Editing an antibody Fv against a heavy-metal-associated domain

The target was a heavy-metal-associated domain-containing protein from the Parcubacteria group.

Target sequence: MPSKSMATSTFKVLHLDCQSCAMVMEGICEDTAGVTKAEVNSGKRIIVVEHEESVTPTALKQALDAEGYPVEVLTTPL

Starting Fv, with the heavy chain (HC) and light chain (LC) each numbered sequentially: VH: EVQLVESGGGLVKPGGSLKLSCTASGFNVYYRNLSWVRQTPEKRLEWVAFIKKGSGEKYYPDTVKGRFTISRDNAENTLYLQMSSLKSEDTAIYYCARDEHHFLKYWGLGTTLTVSS VL: DIQMTQSPSSLSASLGGRVTITCKASQDIDLRLAWYQHKPGKGPRLLIHYAAISLPGIPSRFSGSGSGRDYSFSISNLEPEDVATYYCLQRYDGMSFGAGTKLELK

Here is the predicted structure of the unmutated complex.
Amino acid sequence: MPSKSMATSTFKVLHLDCQSCAMVMEGICEDTAGVTKAEVNSGKRIIVVEHEESVTPTALKQALDAEGYPVEVLTTPL
Amino acid sequence: EVQLVESGGGLVKPGGSLKLSCTASGFNVYYRNLSWVRQTPEKRLEWVAFIKKGSGEKYYPDTVKGRFTISRDNAENTLYLQMSSLKSEDTAIYYCARDEHHFLKYWGLGTTLTVSS
Amino acid sequence: DIQMTQSPSSLSASLGGRVTITCKASQDIDLRLAWYQHKPGKGPRLLIHYAAISLPGIPSRFSGSGSGRDYSFSISNLEPEDVATYYCLQRYDGMSFGAGTKLELK
Repeated sequence: MPSKSMATSTFKVLHLDCQSCAMVMEGICEDTAGVTKAEVNSGKRIIVVEHEESVTPTALKQALDAEGYPVEVLTTPL
Repeated sequence: EVQLVESGGGLVKPGGSLKLSCTASGFNVYYRNLSWVRQTPEKRLEWVAFIKKGSGEKYYPDTVKGRFTISRDNAENTLYLQMSSLKSEDTAIYYCARDEHHFLKYWGLGTTLTVSS
Repeated sequence: DIQMTQSPSSLSASLGGRVTITCKASQDIDLRLAWYQHKPGKGPRLLIHYAAISLPGIPSRFSGSGSGRDYSFSISNLEPEDVATYYCLQRYDGMSFGAGTKLELK
């Protein structure tokens, strides 16, 4: 099978009201086909998503926004 | 629309075998974590098998390990539970279920296994 | 294995009332707890996940709270459709359900 190229996308979390909310955001991202891991860093107010290159940052933003977790795509990690 | 439909339940004598099926629609079984959960006559819910999305890594509780096998057929979009060495304690309603956000959100209606002499 | 101790095993309450069900885990499960409603002839219905977050379409009279090992689930303004058995589930390590709470209206 051909190997798949992997990428990392980072998003600024605009509202982080509770720890449970952070866990839901990770789950939303990880439900997307091609995502392997998502992790919220509450101190930096970011979510970092590891995924196949075929997954776009826009698709991840749309999934989070649709469930009421607004984010901004960050073009520079950290 | 996500749907899960179990089939294959019935009456089996102790020591027998049975294979349950769960046909999925609205998603591809390869991309989602899937489980079998049973409800005993005492109304307890018990997890009995789990298969991980992608890799297909499988997990079982000790109560069924070595006797039950979860598997999937991606072409038929179907999840299976092969049960062998059945005991009266395996009598239950068997549900297949799918994760969403790491919890079992979608469930079938169940199929009943009765293990009796 | 993580054991979930659910209390009480049964409840009888009046229409319009409020009930509370608790689950205690044998170890810290870090909010990885869900609440389900189960009626005969149907699959369980996921009401709340991550201890306190309601699923889309779940009435606001269902609520959850807790952390660490100790979790609570409440139903306010009880309605006839709430007659069911309720279960907690942990997903921290493997899967374990509470023994269930049968809710009846008096």

All structures and binding effects described here were computed, not measured.

1. LC L31A, in CDR-L1, was predicted to be harmful relative to the starting design, the first incumbent. Leucine had rested against Gln19 and Met23 on a target helix, and with alanine the Fv could not be placed reliably. A methyl group was probably too short to cover that surface.

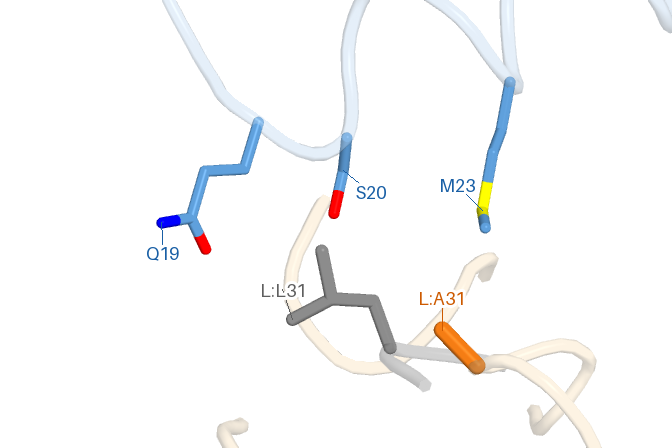
LC L31A, with the old side chain in gray, the new one in orange, and target Gln19, Ser20 and Met23 in blue. The close-ups each come from a single predicted structure, whose polar contacts are dashed; the description keeps to bonds found in a majority of the models.

2. LC L31E brought a large predicted loss. The leucine's packing on target Gln19 and Met23 gave way to an uncertain binding geometry. Glutamate has more reach than alanine, but its carboxylate may have been costly to bury beside methionine.

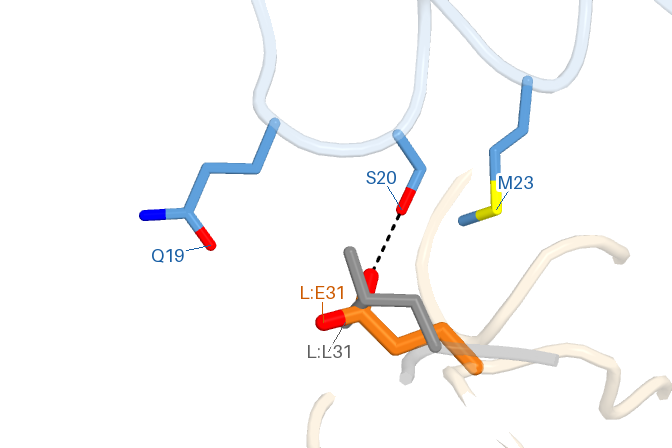
LC L31E beside target Gln19, Ser20 and Met23.

3. HC H102G with LC D30N/L31M was expected to hurt. In the incumbent, HC His102 of CDR-H3 lay against target Glu30 and hydrogen-bonded to it, LC Asp30 grazed target Met23, and LC Leu31 covered the helix. The mutant had no dependable pose. Glycine removed a bonding side chain, but the loss could not be assigned to any one edit.

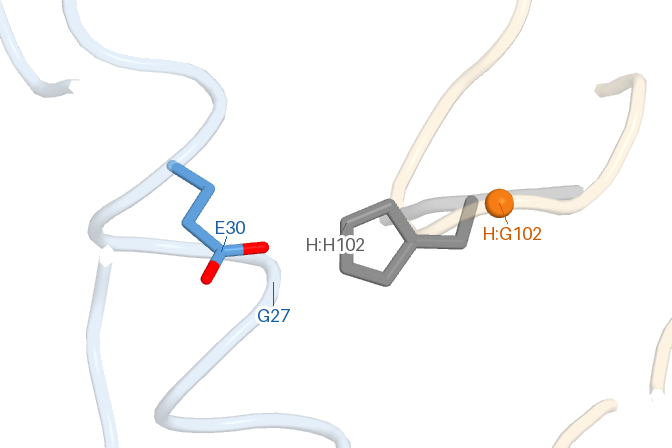
HC H102G overlaid on the incumbent's pose, with target Gly27 and Glu30.

4. LC Y50Q, in CDR-L2, made the Fv much less likely to bind, by the model. Tyrosine had spread across target Ser20, Met23 and Val24 while its backbone hydrogen-bonded to Ser20. No clear pose emerged with glutamine, suggesting that a flexible polar chain was a poor substitute for a broad ring on this largely nonpolar patch.

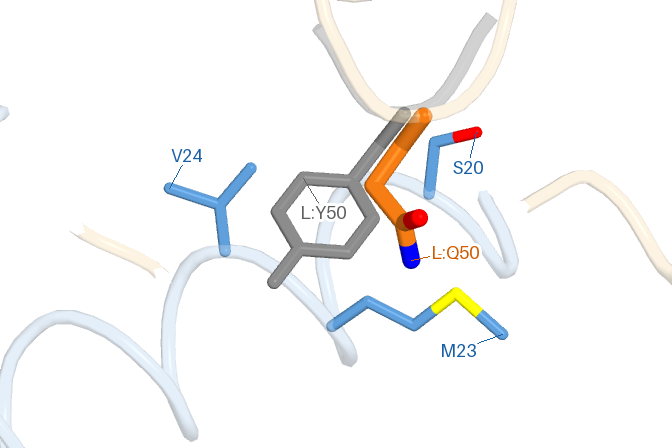
LC Y50Q overlaid on the incumbent's pose, with target Ser20, Met23 and Val24.

5. HC E100D with LC L31P/Y50D gave a predicted loss. HC Glu100, in CDR-H3, had sat near the like-charged target Asp31, and aspartate kept that negative charge. The LC edits replaced side chains that covered target Met23 and its neighbours. The resulting pose was too uncertain to interpret, and the edits' effects could not be separated.

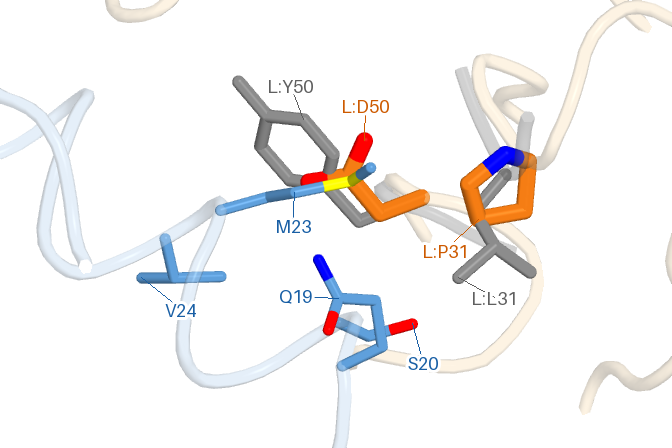
LC L31P/Y50D overlaid on the incumbent's pose, with target Gln19, Ser20, Met23 and Val24.

6. HC Y31F, in CDR-H1, was predicted to be harmless but no improvement. Phenylalanine leaned on target Ala33 as tyrosine had, and LC Arg32 picked up a contact with target Met23. The hydroxyl therefore seemed dispensable, though the incumbent kept its tyrosine.

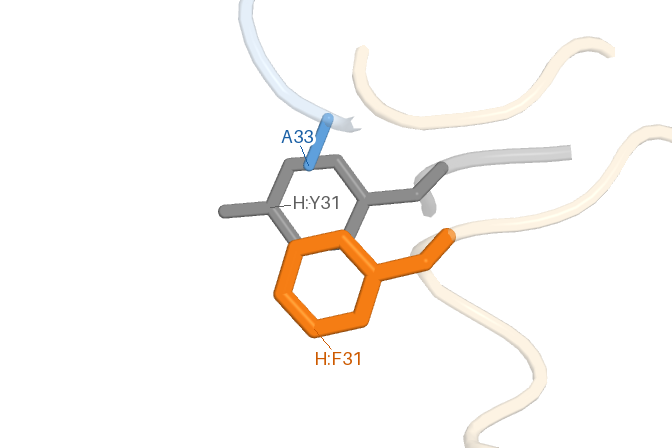
HC Y31F beside target Ala33.

7. HC E100R left predicted binding about the same and was not retained. Arginine removed the negative charge near target Asp31 and formed a salt bridge with target Glu67. However, HC Arg32 lost its own salt bridge to Asp31, so the changes may have cancelled out.

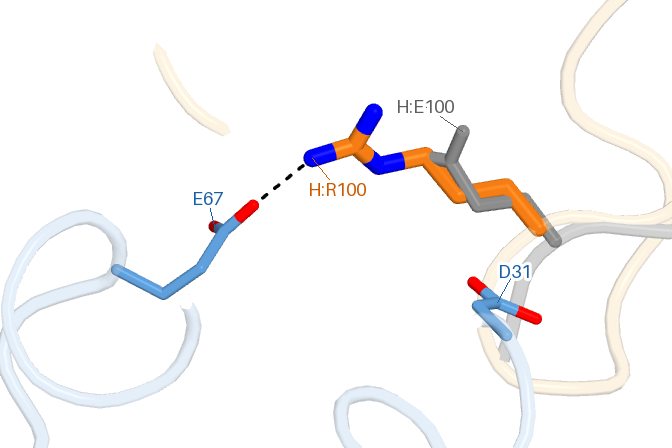
HC E100R with target Asp31 and Glu67.

8. LC Y50E was expected to hurt badly. Without the ring over target Ser20, Met23 and Val24, the model again found no convincing arrangement. Since neutral glutamine had also fared very poorly, the missing ring seemed a likelier cause than charge alone.

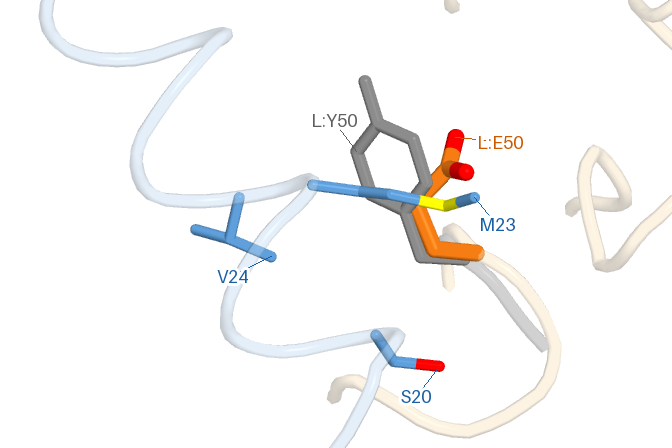
LC Y50E overlaid on the incumbent's pose, with target Ser20, Met23 and Val24.

9. HC H101L, in CDR-H3, was predicted to be very harmful. Histidine had nestled against target Gly27 and Ile28 and hydrogen-bonded to target Asp31 through both backbone and side chain. The mutant's placement was unresolved. Leucine can pack, but it is not flat and its side chain cannot hydrogen-bond, either of which might have mattered.

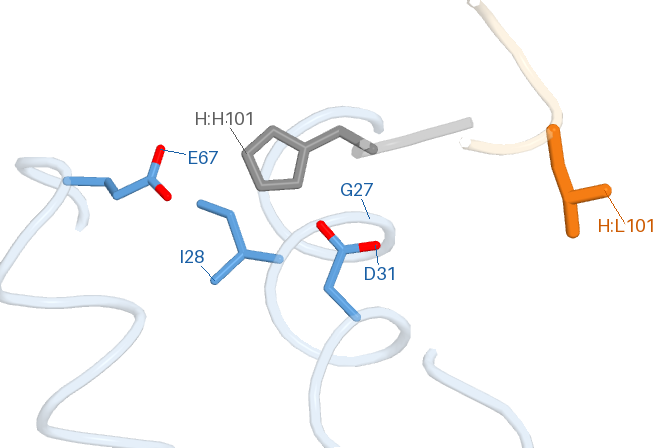
HC H101L overlaid on the incumbent's pose, with target Gly27, Ile28, Asp31 and Glu67.

10. HC G54E, in CDR-H2, produced a predicted gain, and this mutant became the incumbent. Glycine had made no lasting contact, whereas glutamate lay against Ala33 and hydrogen-bonded to the Gly34 backbone in a target loop. Neighbouring HC Lys53 added hydrogen bonds to the backbone of target Thr32 and Val35. This hold on the loop apparently outweighed both the like charge of nearby target Glu52 and the loss of the salt bridge between HC Arg32 and target Asp31.

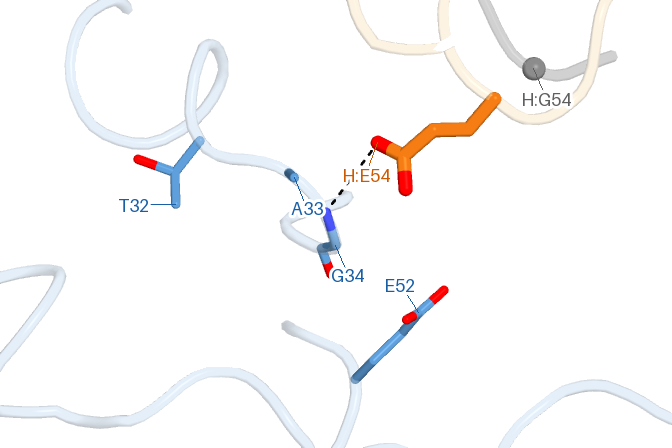
HC G54E with target Thr32, Ala33, Gly34 and Glu52.

11. LC D30Y, in CDR-L1, caused a large predicted loss against the new incumbent. Aspartate had only brushed target Met23, yet tyrosine left the complex without a trustworthy pose. So faint a contact did not explain the result.

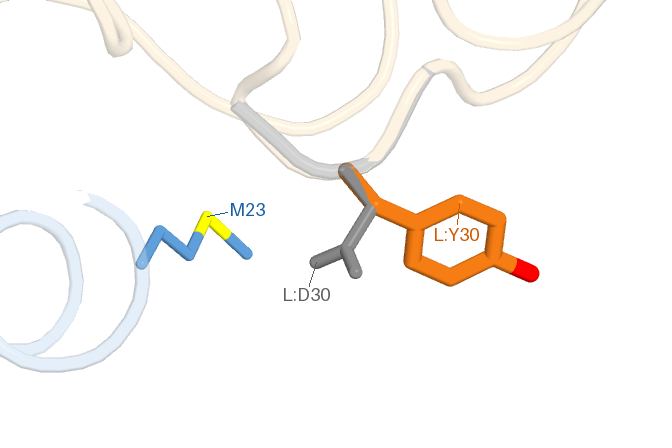
LC D30Y overlaid on the incumbent's pose, with target Met23.

12. With LC I53A, in CDR-L2, the Fv was less likely to bind, by the model. Isoleucine had pressed against target Ser20 and Val24, which alanine scarcely reached. Reduced nonpolar packing on the helix was the simplest explanation.

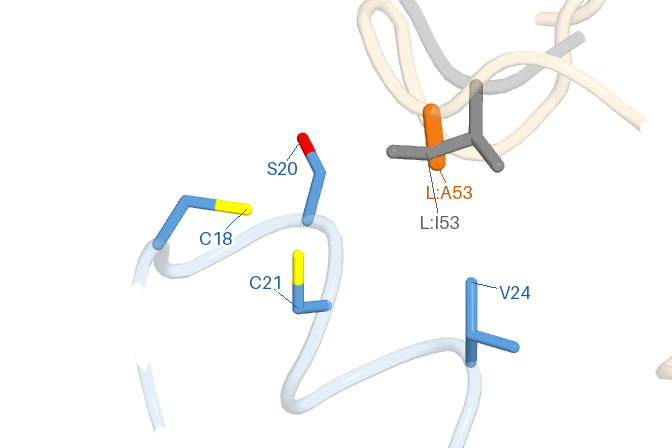
LC I53A with target Cys18, Ser20, Cys21 and Val24.

13. LC Y50N was predicted to be strongly harmful. Tyrosine had still covered target Ser20, Met23 and Val24 in the incumbent, and asparagine yielded no settled pose. Like glutamine and glutamate, it probably offered too little nonpolar surface.

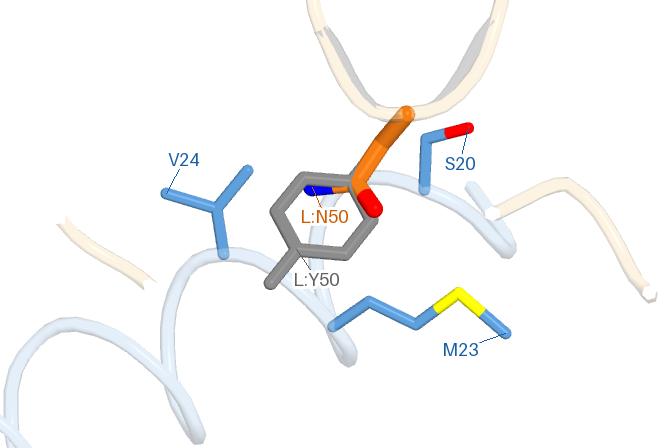
LC Y50N overlaid on the incumbent's pose, with target Ser20, Met23 and Val24.

14. LC L31M, this time alone, was expected to hurt severely. Methionine touched target Gln19 and Met23 just as leucine had, so the contacts did not account for the loss. Hydrophobicity alone seemed insufficient here, and a branched, less flexible shape may have mattered.

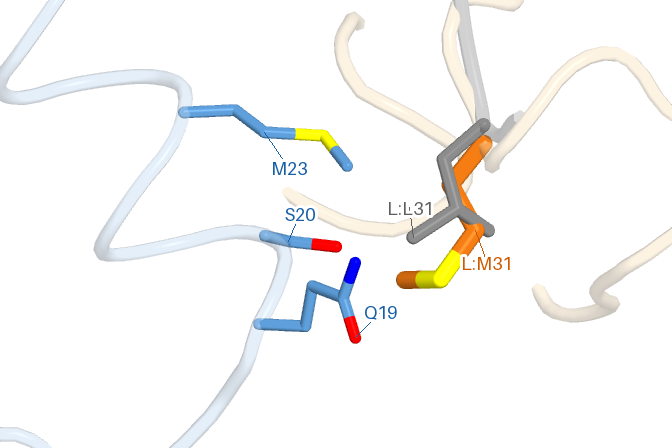
LC L31M beside target Gln19, Ser20 and Met23.

15. HC E100Q/H102R with LC L31I was predicted to be helpful, and all three edits joined HC G54E in the incumbent. Where HC His102 had engaged target Glu30, arginine formed salt bridges with both Glu26 and Glu30, lay along Glu26 and hydrogen-bonded to the backbone of target Ala38. HC Glu100, by then close to target Glu67, became a neutral glutamine that skimmed target Asp31. LC Ile31 kept leucine's contacts with target Gln19 and Met23 and added Ser20, while LC Asp30 gained a hydrogen bond to Gln19. Better charge matching and broader packing were both plausible causes, but no edit was tested alone.

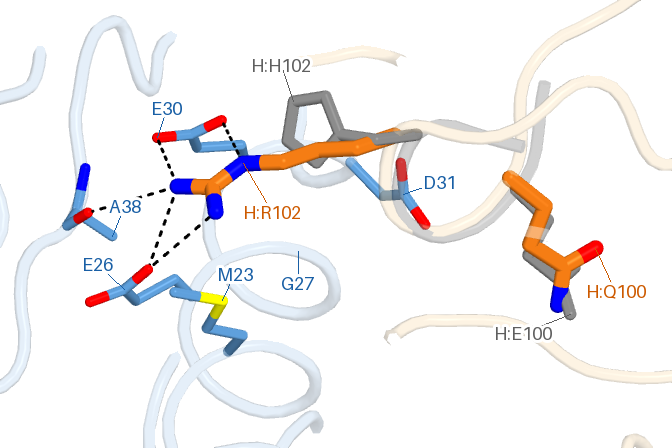
HC E100Q/H102R with target Met23, Glu26, Gly27, Glu30, Asp31 and Ala38.

16. LC A52I, in CDR-L2, made binding more likely, by the model, and was carried into the incumbent. Alanine had hardly reached target Ser20, while isoleucine settled against it. The larger side chain presumably filled spare room beside the helix.

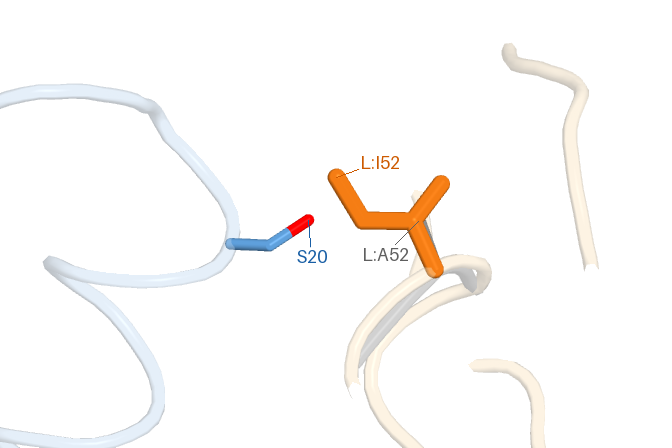
LC A52I beside target Ser20.

17. HC Y31E with LC I31V/I52T resulted in a predicted loss. The glutamate did not maintain tyrosine's contact with target Ala33. LC Val31 still met target Gln19 and Met23 but no longer Ser20, and LC Thr52 traded packing on Ser20 for a hydrogen bond. LC Arg32 also lost its contact with target Met23. The new bond apparently did not repay the combined loss of packing, though each edit's share was unknown.

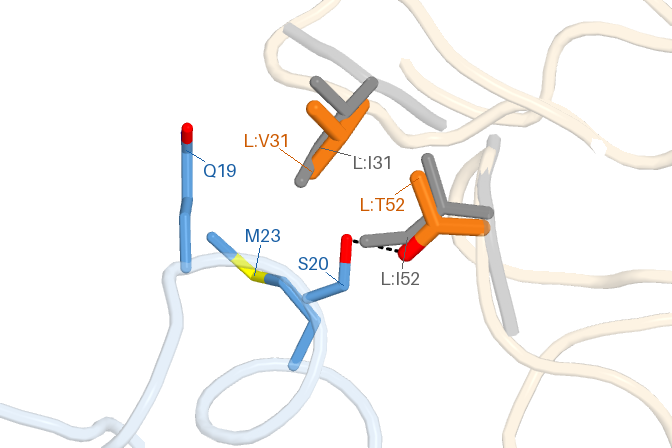
LC I31V/I52T with target Gln19, Ser20 and Met23.

18. HC Y31S/R102V with LC Y50F was expected to hurt greatly. The edits removed the HC ring over target Ala33, the arginine bridging target Glu26 and Glu30, and the hydroxyl of LC Tyr50. No reliable pose remained. Losing the salt bridges was a plausible contributor, but this combination could not show whether LC Phe50 alone would be tolerated.

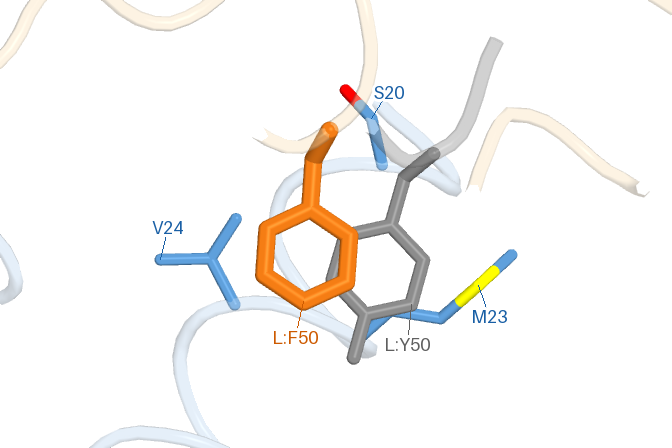
LC Y50F with target Ser20, Met23 and Val24.

The best design overall was mutant 16, carrying HC G54E/E100Q/H102R and LC L31I/A52I. It showed a large predicted gain over the start, and its interface was modelled with confidence.

Final sequence: VH: EVQLVESGGGLVKPGGSLKLSCTASGFNVYYRNLSWVRQTPEKRLEWVAFIKKESGEKYYPDTVKGRFTISRDNAENTLYLQMSSLKSEDTAIYYCARDQHRFLKYWGLGTTLTVSS VL: DIQMTQSPSSLSASLGGRVTITCKASQDIDIRLAWYQHKPGKGPRLLIHYAIISLPGIPSRFSGSGSGRDYSFSISNLEPEDVATYYCLQRYDGMSFGAGTKLELK

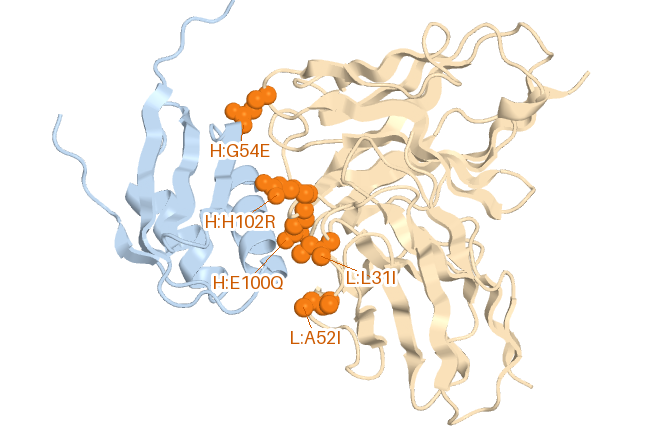
The final complex, with the target in pale blue, the binder in pale orange and side chains that differ from the start as orange spheres.

On the target's helical patch of Gln19, Ser20, Met23 and Val24, the predictions favored close, largely nonpolar packing. That meant tyrosine at LC 50, isoleucine at LC 52 and 53, and leucine or isoleucine at LC 31. They disfavored smaller polar or acidic residues at LC 50, alanine at LC 53, tyrosine in place of LC Asp30, and alanine, glutamate or methionine at LC 31.

Against the target's acidic Glu26, Glu30, Asp31 and Glu67, they favored hydrogen-bond donors and well-placed positive charge. This meant keeping histidine at HC 101, where leucine was costly, and using HC Arg102 with neutral Gln100, a pairing supported only together with LC Ile31. Positive charge was not a benefit everywhere, since arginine at HC 100 brought no net gain.

Along the target loop from Thr32 to Val35, the predictions favored an aromatic ring at HC 31 over Ala33, and side chains long enough to hydrogen-bond to the loop's backbone, as HC Lys53 and Glu54 did.